The target is a valyl-tRNA synthetase tRNA-binding arm domain-containing protein from the Terrabacteria group.

Target sequence: MLFMDRAELERELDRLKEELEDIKLERYFMLEKTSIHVPGHLRNKYDKEIGKIENRIEKVETELSLLL

Starting minibinder sequence: SPRIAAIRAKLKAALKKLQAAKKTGPSREELEELRAELEILEEEILEAAKEVAERAEEEEEEEEEEERAELIKIAEQYAKNMRMFRKIVRAARQ

Predicted complex (target, then binder):
């Protein structure tokens, strides 16, 4: 775990939320809007990355709650 | 396919414009021009995707599978271009 103060955690949280918004938009475009049948590994790639970002957000939110 | 090659060329040109805009901090007018260009590209990609999907319902061939793979790559590049555009817009609002 890297050493981070409250301001650093809040900036990281903002960055993660922006990244999550971006990857979700990309997933929607690729998997649903185009209607092209895409390989399963591409769906797995998006789902895995979204899961990783969501887990990091949860951890950062927990750390922020502990600092209060 | 000539349609895919044309779309790929436009994506490459748009990427160059996005990279330049990222370095210079684009004006509002430049951002709106980029947005419009990307929207036209999206429409072209979606139209090509619809035609490929409709042909797949009729008959499957090796050539169609190759075209679908190329469209997937084009769509991925478009998604990356859109992420770069969104980052530029966010930076301009701060």
């Amino acid at each position: 775990m890297l050493f981070m103060d409250r301001a650093e955690l809040e900036r990281e949280l903002d960055r993660l939320k922006e990244e999550l918004e971006d990857i979700k938009l990309e997933r929607y475009f690729m998997l649903e809007k185009t209607s092209i049948h895409v390989p399963g590994h591409l769906r797995n790639k998006y789902d895995k990355e979204i899961g990783k970002i969501e887990n990091r957000i949860e951890k950062v939110e927990t750390e922020l709650s502990l600092l209060l | 396919s000539p349609r895919i090659a044309a779309i790929r060329a436009k994506l490459k040109a748009a990427l160059k414009k996005l990279q330049a805009a990222k370095k210079t901090g684009p004006s509002r007018e430049e951002l709106e021009e980029l947005r419009a260009e990307l929207e036209i590209l999206e429409e072209e990609i979606l139209e090509a995707a619809k035609e490929v999907a409709e042909r797949a319902e009729e008959e499957e061939e090796e050539e169609e599978e190759e075209e679908r793979a190329e469209l997937i790559k084009i769509a991925e590049q478009y998604a990356k271009n859109m992420r770069m555009f969104r980052k530029i817009v966010r930076a301009a609002r701060q």

All structures here are computer models, and every effect on binding is predicted from them rather than measured.

## Variant 1: I45E/L46Q

In helix 2 of the starting binder, our template, I45 grazes the target's F29, and L46 rests against its K33 and T34. I45E/L46Q yields a binder predicted to grip the target far less firmly. No reliable pose emerges. Polar side chains may suit this patch poorly, though either edit could be responsible.

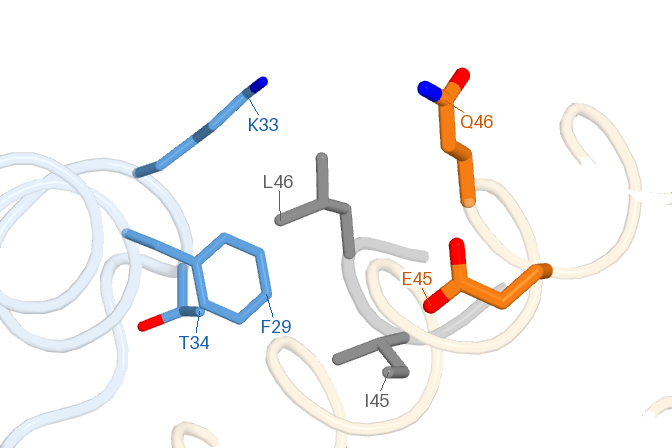
I45E/L46Q laid onto the template's pose near F29, K33 and T34, with old side chains gray, new ones orange and target residues blue. Here and below, any dashes link polar atoms that lie close in one sampled model; the text counts only contacts that most of the models share.

## Variant 2: A75I

The binder's A75, in helix 3, touches the target's M30. With A75I, the prediction is an improvement on the template. Isoleucine reaches target F29 and T34 as well as M30, probably filling nonpolar space that alanine leaves open. Binder I45 and L46 also settle against F29, while several contacts with target I36 disappear. This variant becomes the template.

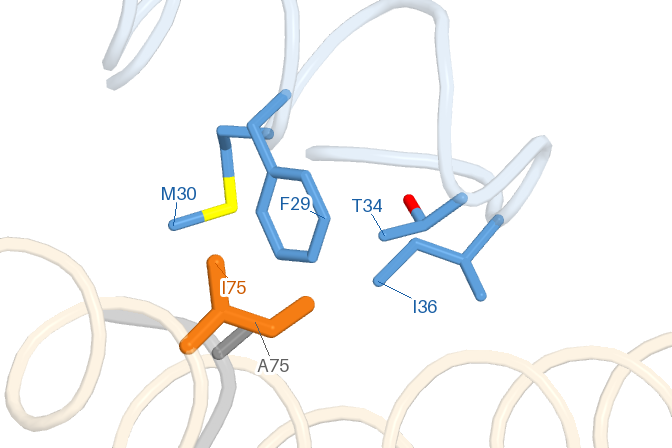
A75I with target F29, M30, T34 and I36.

## Variant 3: R86H

R86, in the binder's helix 3, forms salt bridges with target D22 and E26 and leans on L25. Our calculations indicate that R86H strongly disfavors complex formation. Histidine only brushes D22, and binder R90 loses its bridge to target E21. A shorter, mostly neutral side chain probably cannot span these acids. The template stays.

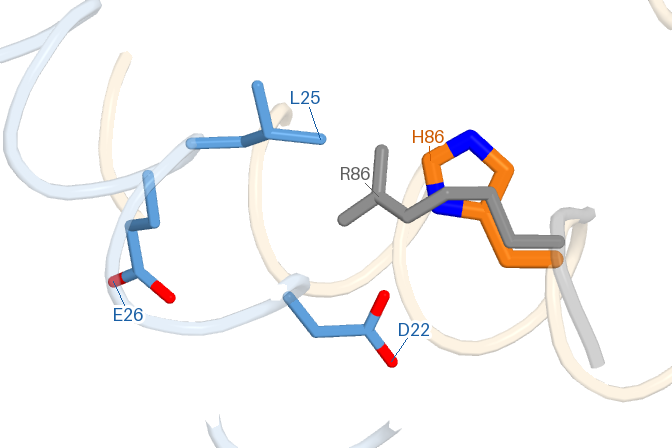
R86H with target D22, L25 and E26.

## Variant 4: E42W

In helix 2, the binder's E42 lies against target F29 and forms a salt bridge with K33. When E42W modifies the binder, its predicted affinity falls. Tryptophan touches target F29 and T34 but not K33, and binder I45 and L46 come off F29. The large ring seems to give up K33 while disturbing its neighbors, and is not kept.

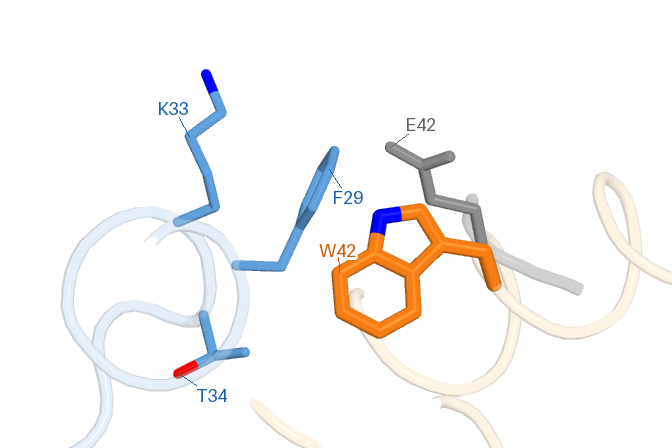
E42W with target F29, K33 and T34.

## Variant 5: L46I/R90K

Binder L46 covers target F29, K33 and T34, while R90, in helix 3, touches target E18 and pairs with E21 and D22. L46I/R90K likely makes a looser binder than the template. I46 misses T34, and K90 trades the original salt bridges for a bridge to E18. Either loss could matter, suggesting that even conservative edits can spoil the fit. Neither is kept.

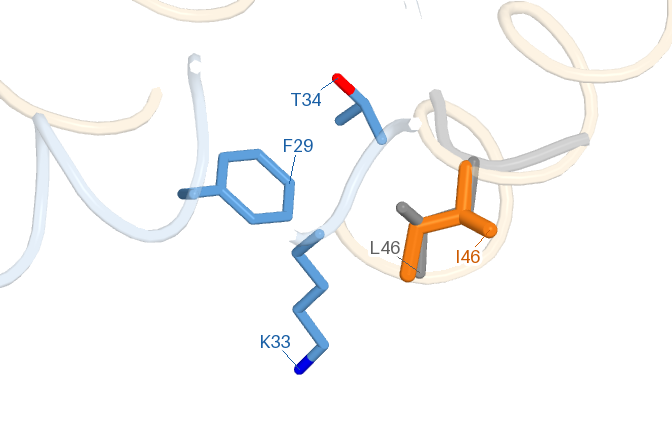
L46I with target F29, K33 and T34.

## Variant 6: A49K/Y78K

The binder's A49, in helix 2, sits against target T34, and Y78, in helix 3, against F29. With A49K/Y78K, predicted binding gets much worse. The model finds no dependable pose. Lysine may crowd the alanine's site or poorly replace the aromatic ring, but these effects cannot be separated. The template stands.

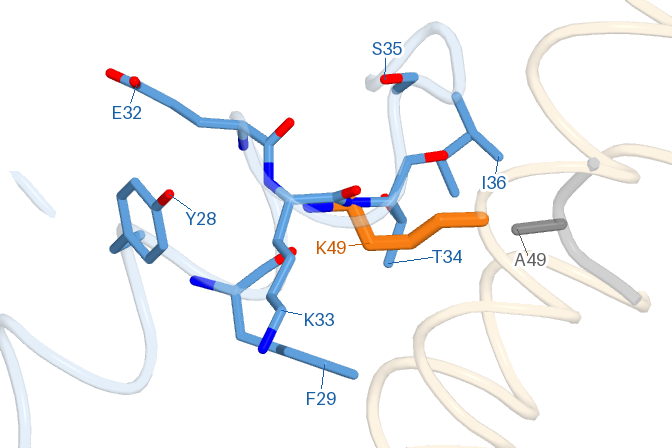
A49K laid onto the template's pose near target F29, K33, T34 and I36.

## Variant 7: I75S/A79N

Binder I75 contacts target F29, M30 and T34, and A79, a turn further along, touches E26. I75S/A79N yields a binder expected to hold the target less firmly. S75 loses T34, and binder L46 leaves F29, while N79 adds a hydrogen bond to the backbone of E26. That bond may not repay the lost nonpolar packing, although neither edit is tested alone. Both are dropped.

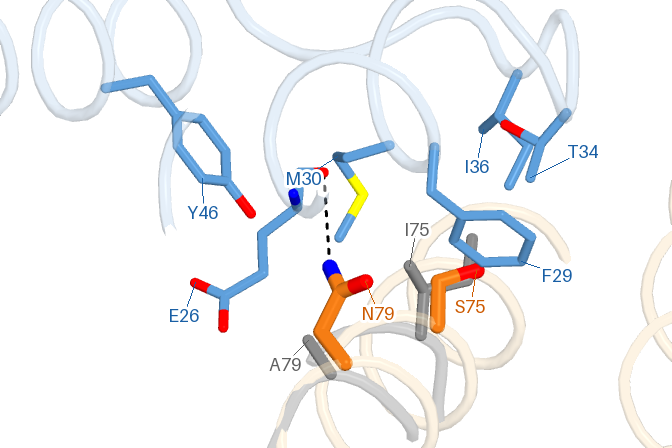
I75S/A79N with target E26, F29, M30 and T34.

## Variant 8: R86T

The template's R86 bridges target D22 and E26 and rests on L25. For R86T, the prediction is a large regression from the template. No credible pose is found. Like histidine, threonine lacks arginine's reach and dependable positive charge, which supports the inference that this acidic patch needs them. R86 stays.

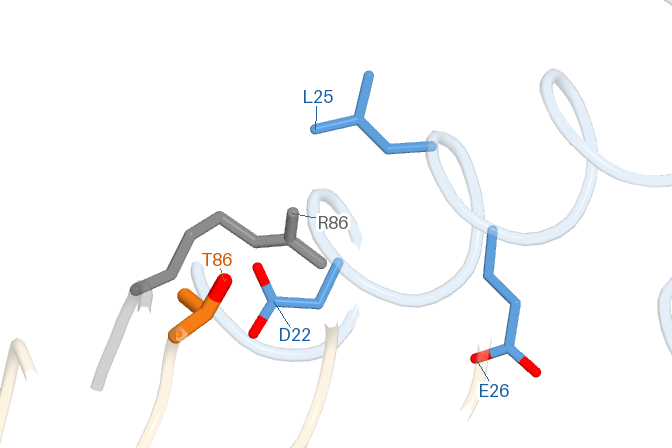
R86T with target D22, L25 and E26.

## Variant 9: I45Q/I75R

Binder I45 and I75 both touch target F29, and I75 also meets M30 and T34. Our calculations indicate that I45Q/I75R weighs heavily against complex formation. The pose is too uncertain to read contacts from. Polar and charged groups are plausibly costly to bury around F29, though the share of each edit is unknown. Both isoleucines remain.

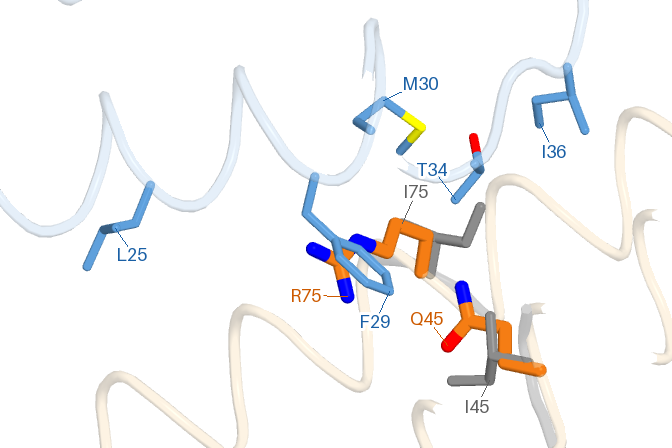
I45Q/I75R laid onto the template's pose near target F29, M30 and T34.

## Variant 10: L71E/R90K

In the binder's helix 3, L71 lies on I36 in a target loop, while R90 touches target E18 and bridges E21 and D22. Under L71E/R90K, predicted affinity falls steeply. The model cannot place the binder with confidence. R90K also appears in the milder setback of variant 5, so a charge beside nonpolar I36 is a suspect, though unproven. The template is unchanged.

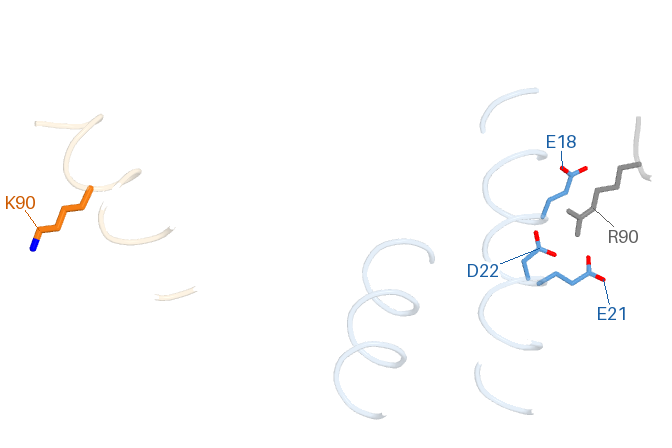
R90K laid onto the template's pose near target E18, E21 and D22.

## Variant 11: E42F

Binder E42 touches target F29 and pairs with K33. E42F likely makes the binder neither tighter nor looser than the template. Phenylalanine lies against both F29 and K33, so packing along the lysine may make up for the missing salt bridge. Elsewhere, binder E76 gains contact with target M30, while L46, R86 and R90 each lose some contact. E42 is retained.

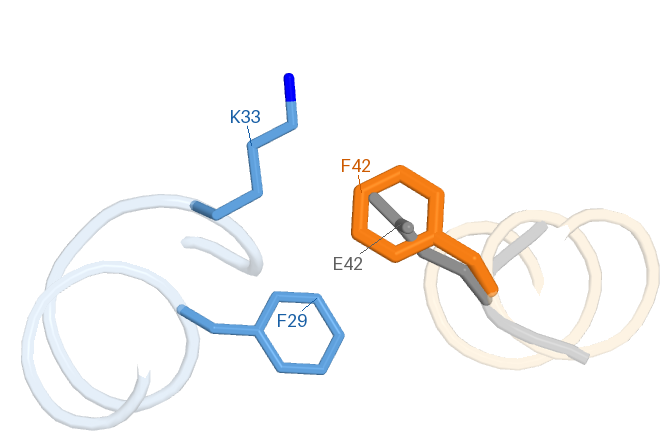
E42F with target F29 and K33.

## Variant 12: E42L

The template still has E42 against target F29 and bridged to K33. When it comes to E42L, predicted binding gets worse. Leucine touches only F29, and binder I45 and L46 lose that ring. Across this position, glutamate and phenylalanine engage K33 and fare alike, while tryptophan and leucine miss it and fare worse. Contact with K33 therefore seems to matter, and E42 stays.

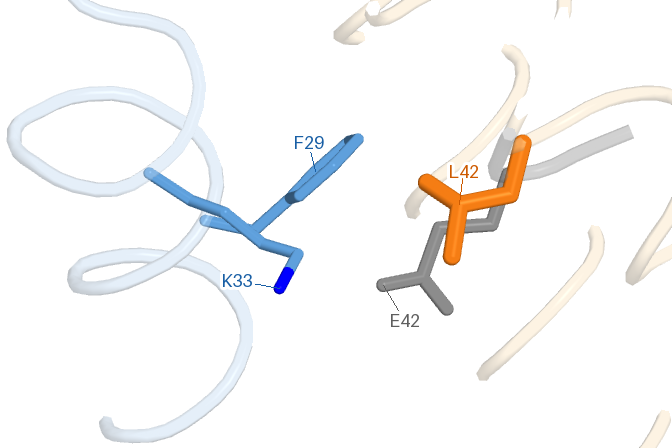
E42L with target F29 and K33.

## Variant 13: R68H/E76L

In helix 3 of the template, R68 touches the target's loop residue H37 and hydrogen-bonds to its backbone, while E76 barely reaches target M30 and L42. R68H/E76L yields a binder predicted to grip the target more firmly. H68 keeps the hydrogen bond, L76 settles on M30, and binder I72 shifts from M30 to target P39. Leucine plausibly suits methionine better than glutamate does, but the credit belongs to the pair. This variant becomes the template.

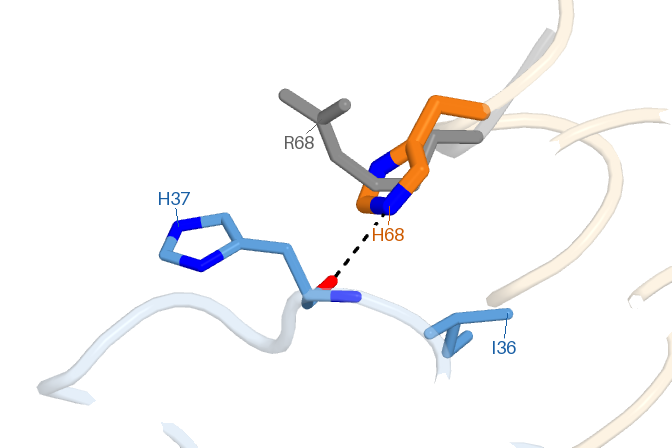
R68H with target I36 and H37.

## Variant 14: H68R/I75A

Binder H68 hydrogen-bonds to the backbone of target H37, and I75 contacts F29, M30 and T34. H68R/I75A, which restores the starting residues at both positions, is a large predicted step back from the template. A75 reaches only M30, R68 moves onto target I36, and binder I45 and L46 lose F29. This largely mirrors variant 2, so removing I75 probably explains part of the decline. Neither edit is kept.

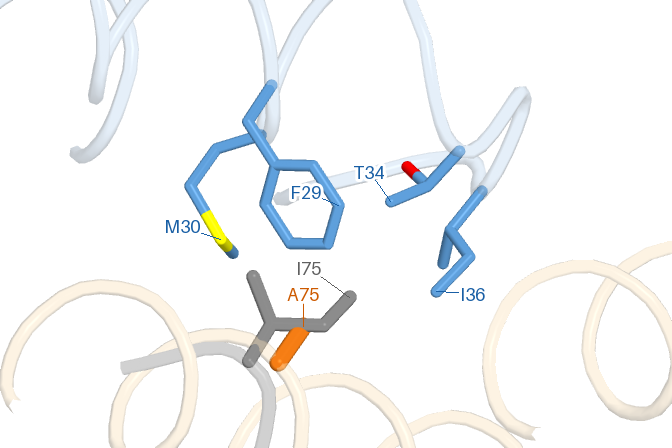
I75A with target F29, M30, T34 and I36.

## Variant 15: H68L

The template's H68 makes its hydrogen bond to the target backbone at H37. Our calculations indicate that H68L favors complex formation. Leucine gives up that bond and nestles against target I36. Arginine can also touch I36, so the benefit may come from offering it a wholly nonpolar partner. The hydrogen bond appears dispensable, and this variant becomes the template.

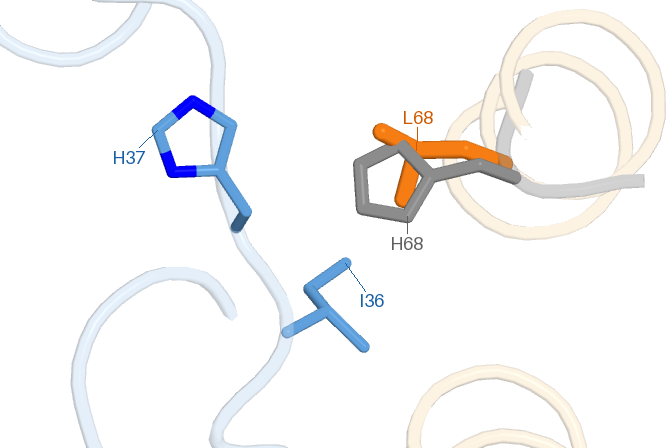
H68L with target I36 and H37.

## Variant 16: R83Y/R86Y

In helix 3, binder R83 and R86 both form salt bridges with target D22 and E26, and R86 also lies along L25. With R83Y/R86Y, predicted affinity drops sharply. No trustworthy pose remains. Tyrosines are long but cannot balance the acids' charge. This fits the other edits at position 86, though it does not isolate the role of R83. Both arginines stay.

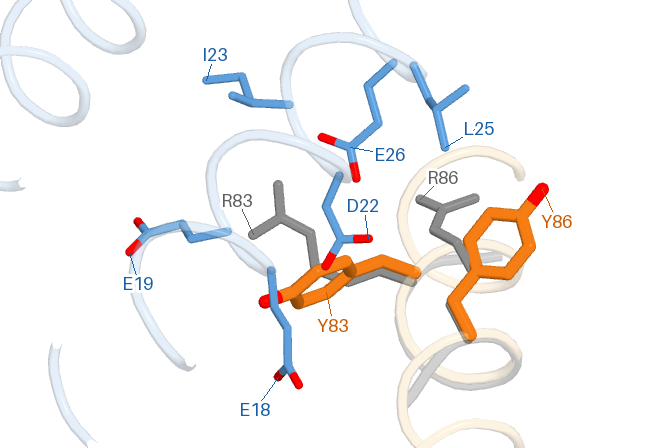
R83Y/R86Y laid onto the template's pose near target D22, L25 and E26.

## Variant 17: A79H

The binder's A79 sits against target E26. A79H likely makes a far looser binder than the template. The model offers no convincing pose, so contacts cannot explain the result. A ring may be too bulky here, crowding the glutamate that binder R83 and R86 pair with. A79 is retained.

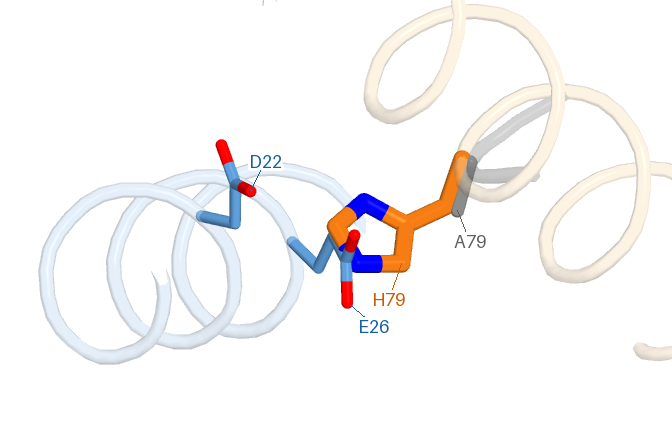
A79H laid onto the template's pose near target D22 and E26.

## The resulting design

The best design is variant 15, carrying R68L/A75I/E76L relative to the start. It is predicted to bind far better than the starting binder, and its modelled interface is confident.

Final sequence: SPRIAAIRAKLKAALKKLQAAKKTGPSREELEELRAELEILEEEILEAAKEVAERAEEEEEEEEEEELAELIKIILQYAKNMRMFRKIVRAARQ

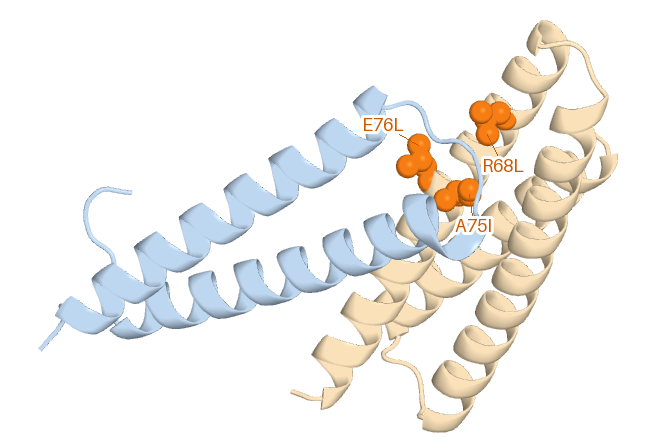
The whole final complex, with the target pale blue, the binder pale orange and the side chains of R68L/A75I/E76L as orange spheres.

## What the target wants

The predictions favor nonpolar packing around the target's F29, M30 and T34. Binder position 75 is central and prefers isoleucine to alanine. I45, L46, A49, I72, L76 and Y78 surround it, though the evidence for these comes from paired edits or modelled contacts only. At the target's loop, leucine at binder position 68 is favored against I36, which L71 also covers. Variants that bring polar or charged residues into positions 45, 46, 49, 71, 75 or 78 all fare worse.

Opposite the target's acidic E18, E21, D22 and E26, the predictions favor keeping arginines at binder positions 83, 86 and 90. The evidence is clearest at 86, where histidine and threonine are each very costly.

Binder position 42 does best with a side chain that engages target K33, either glutamate or phenylalanine, while tryptophan and leucine are disfavored. At position 79, the predictions favor keeping a small alanine and avoiding bulk beside the target's E26.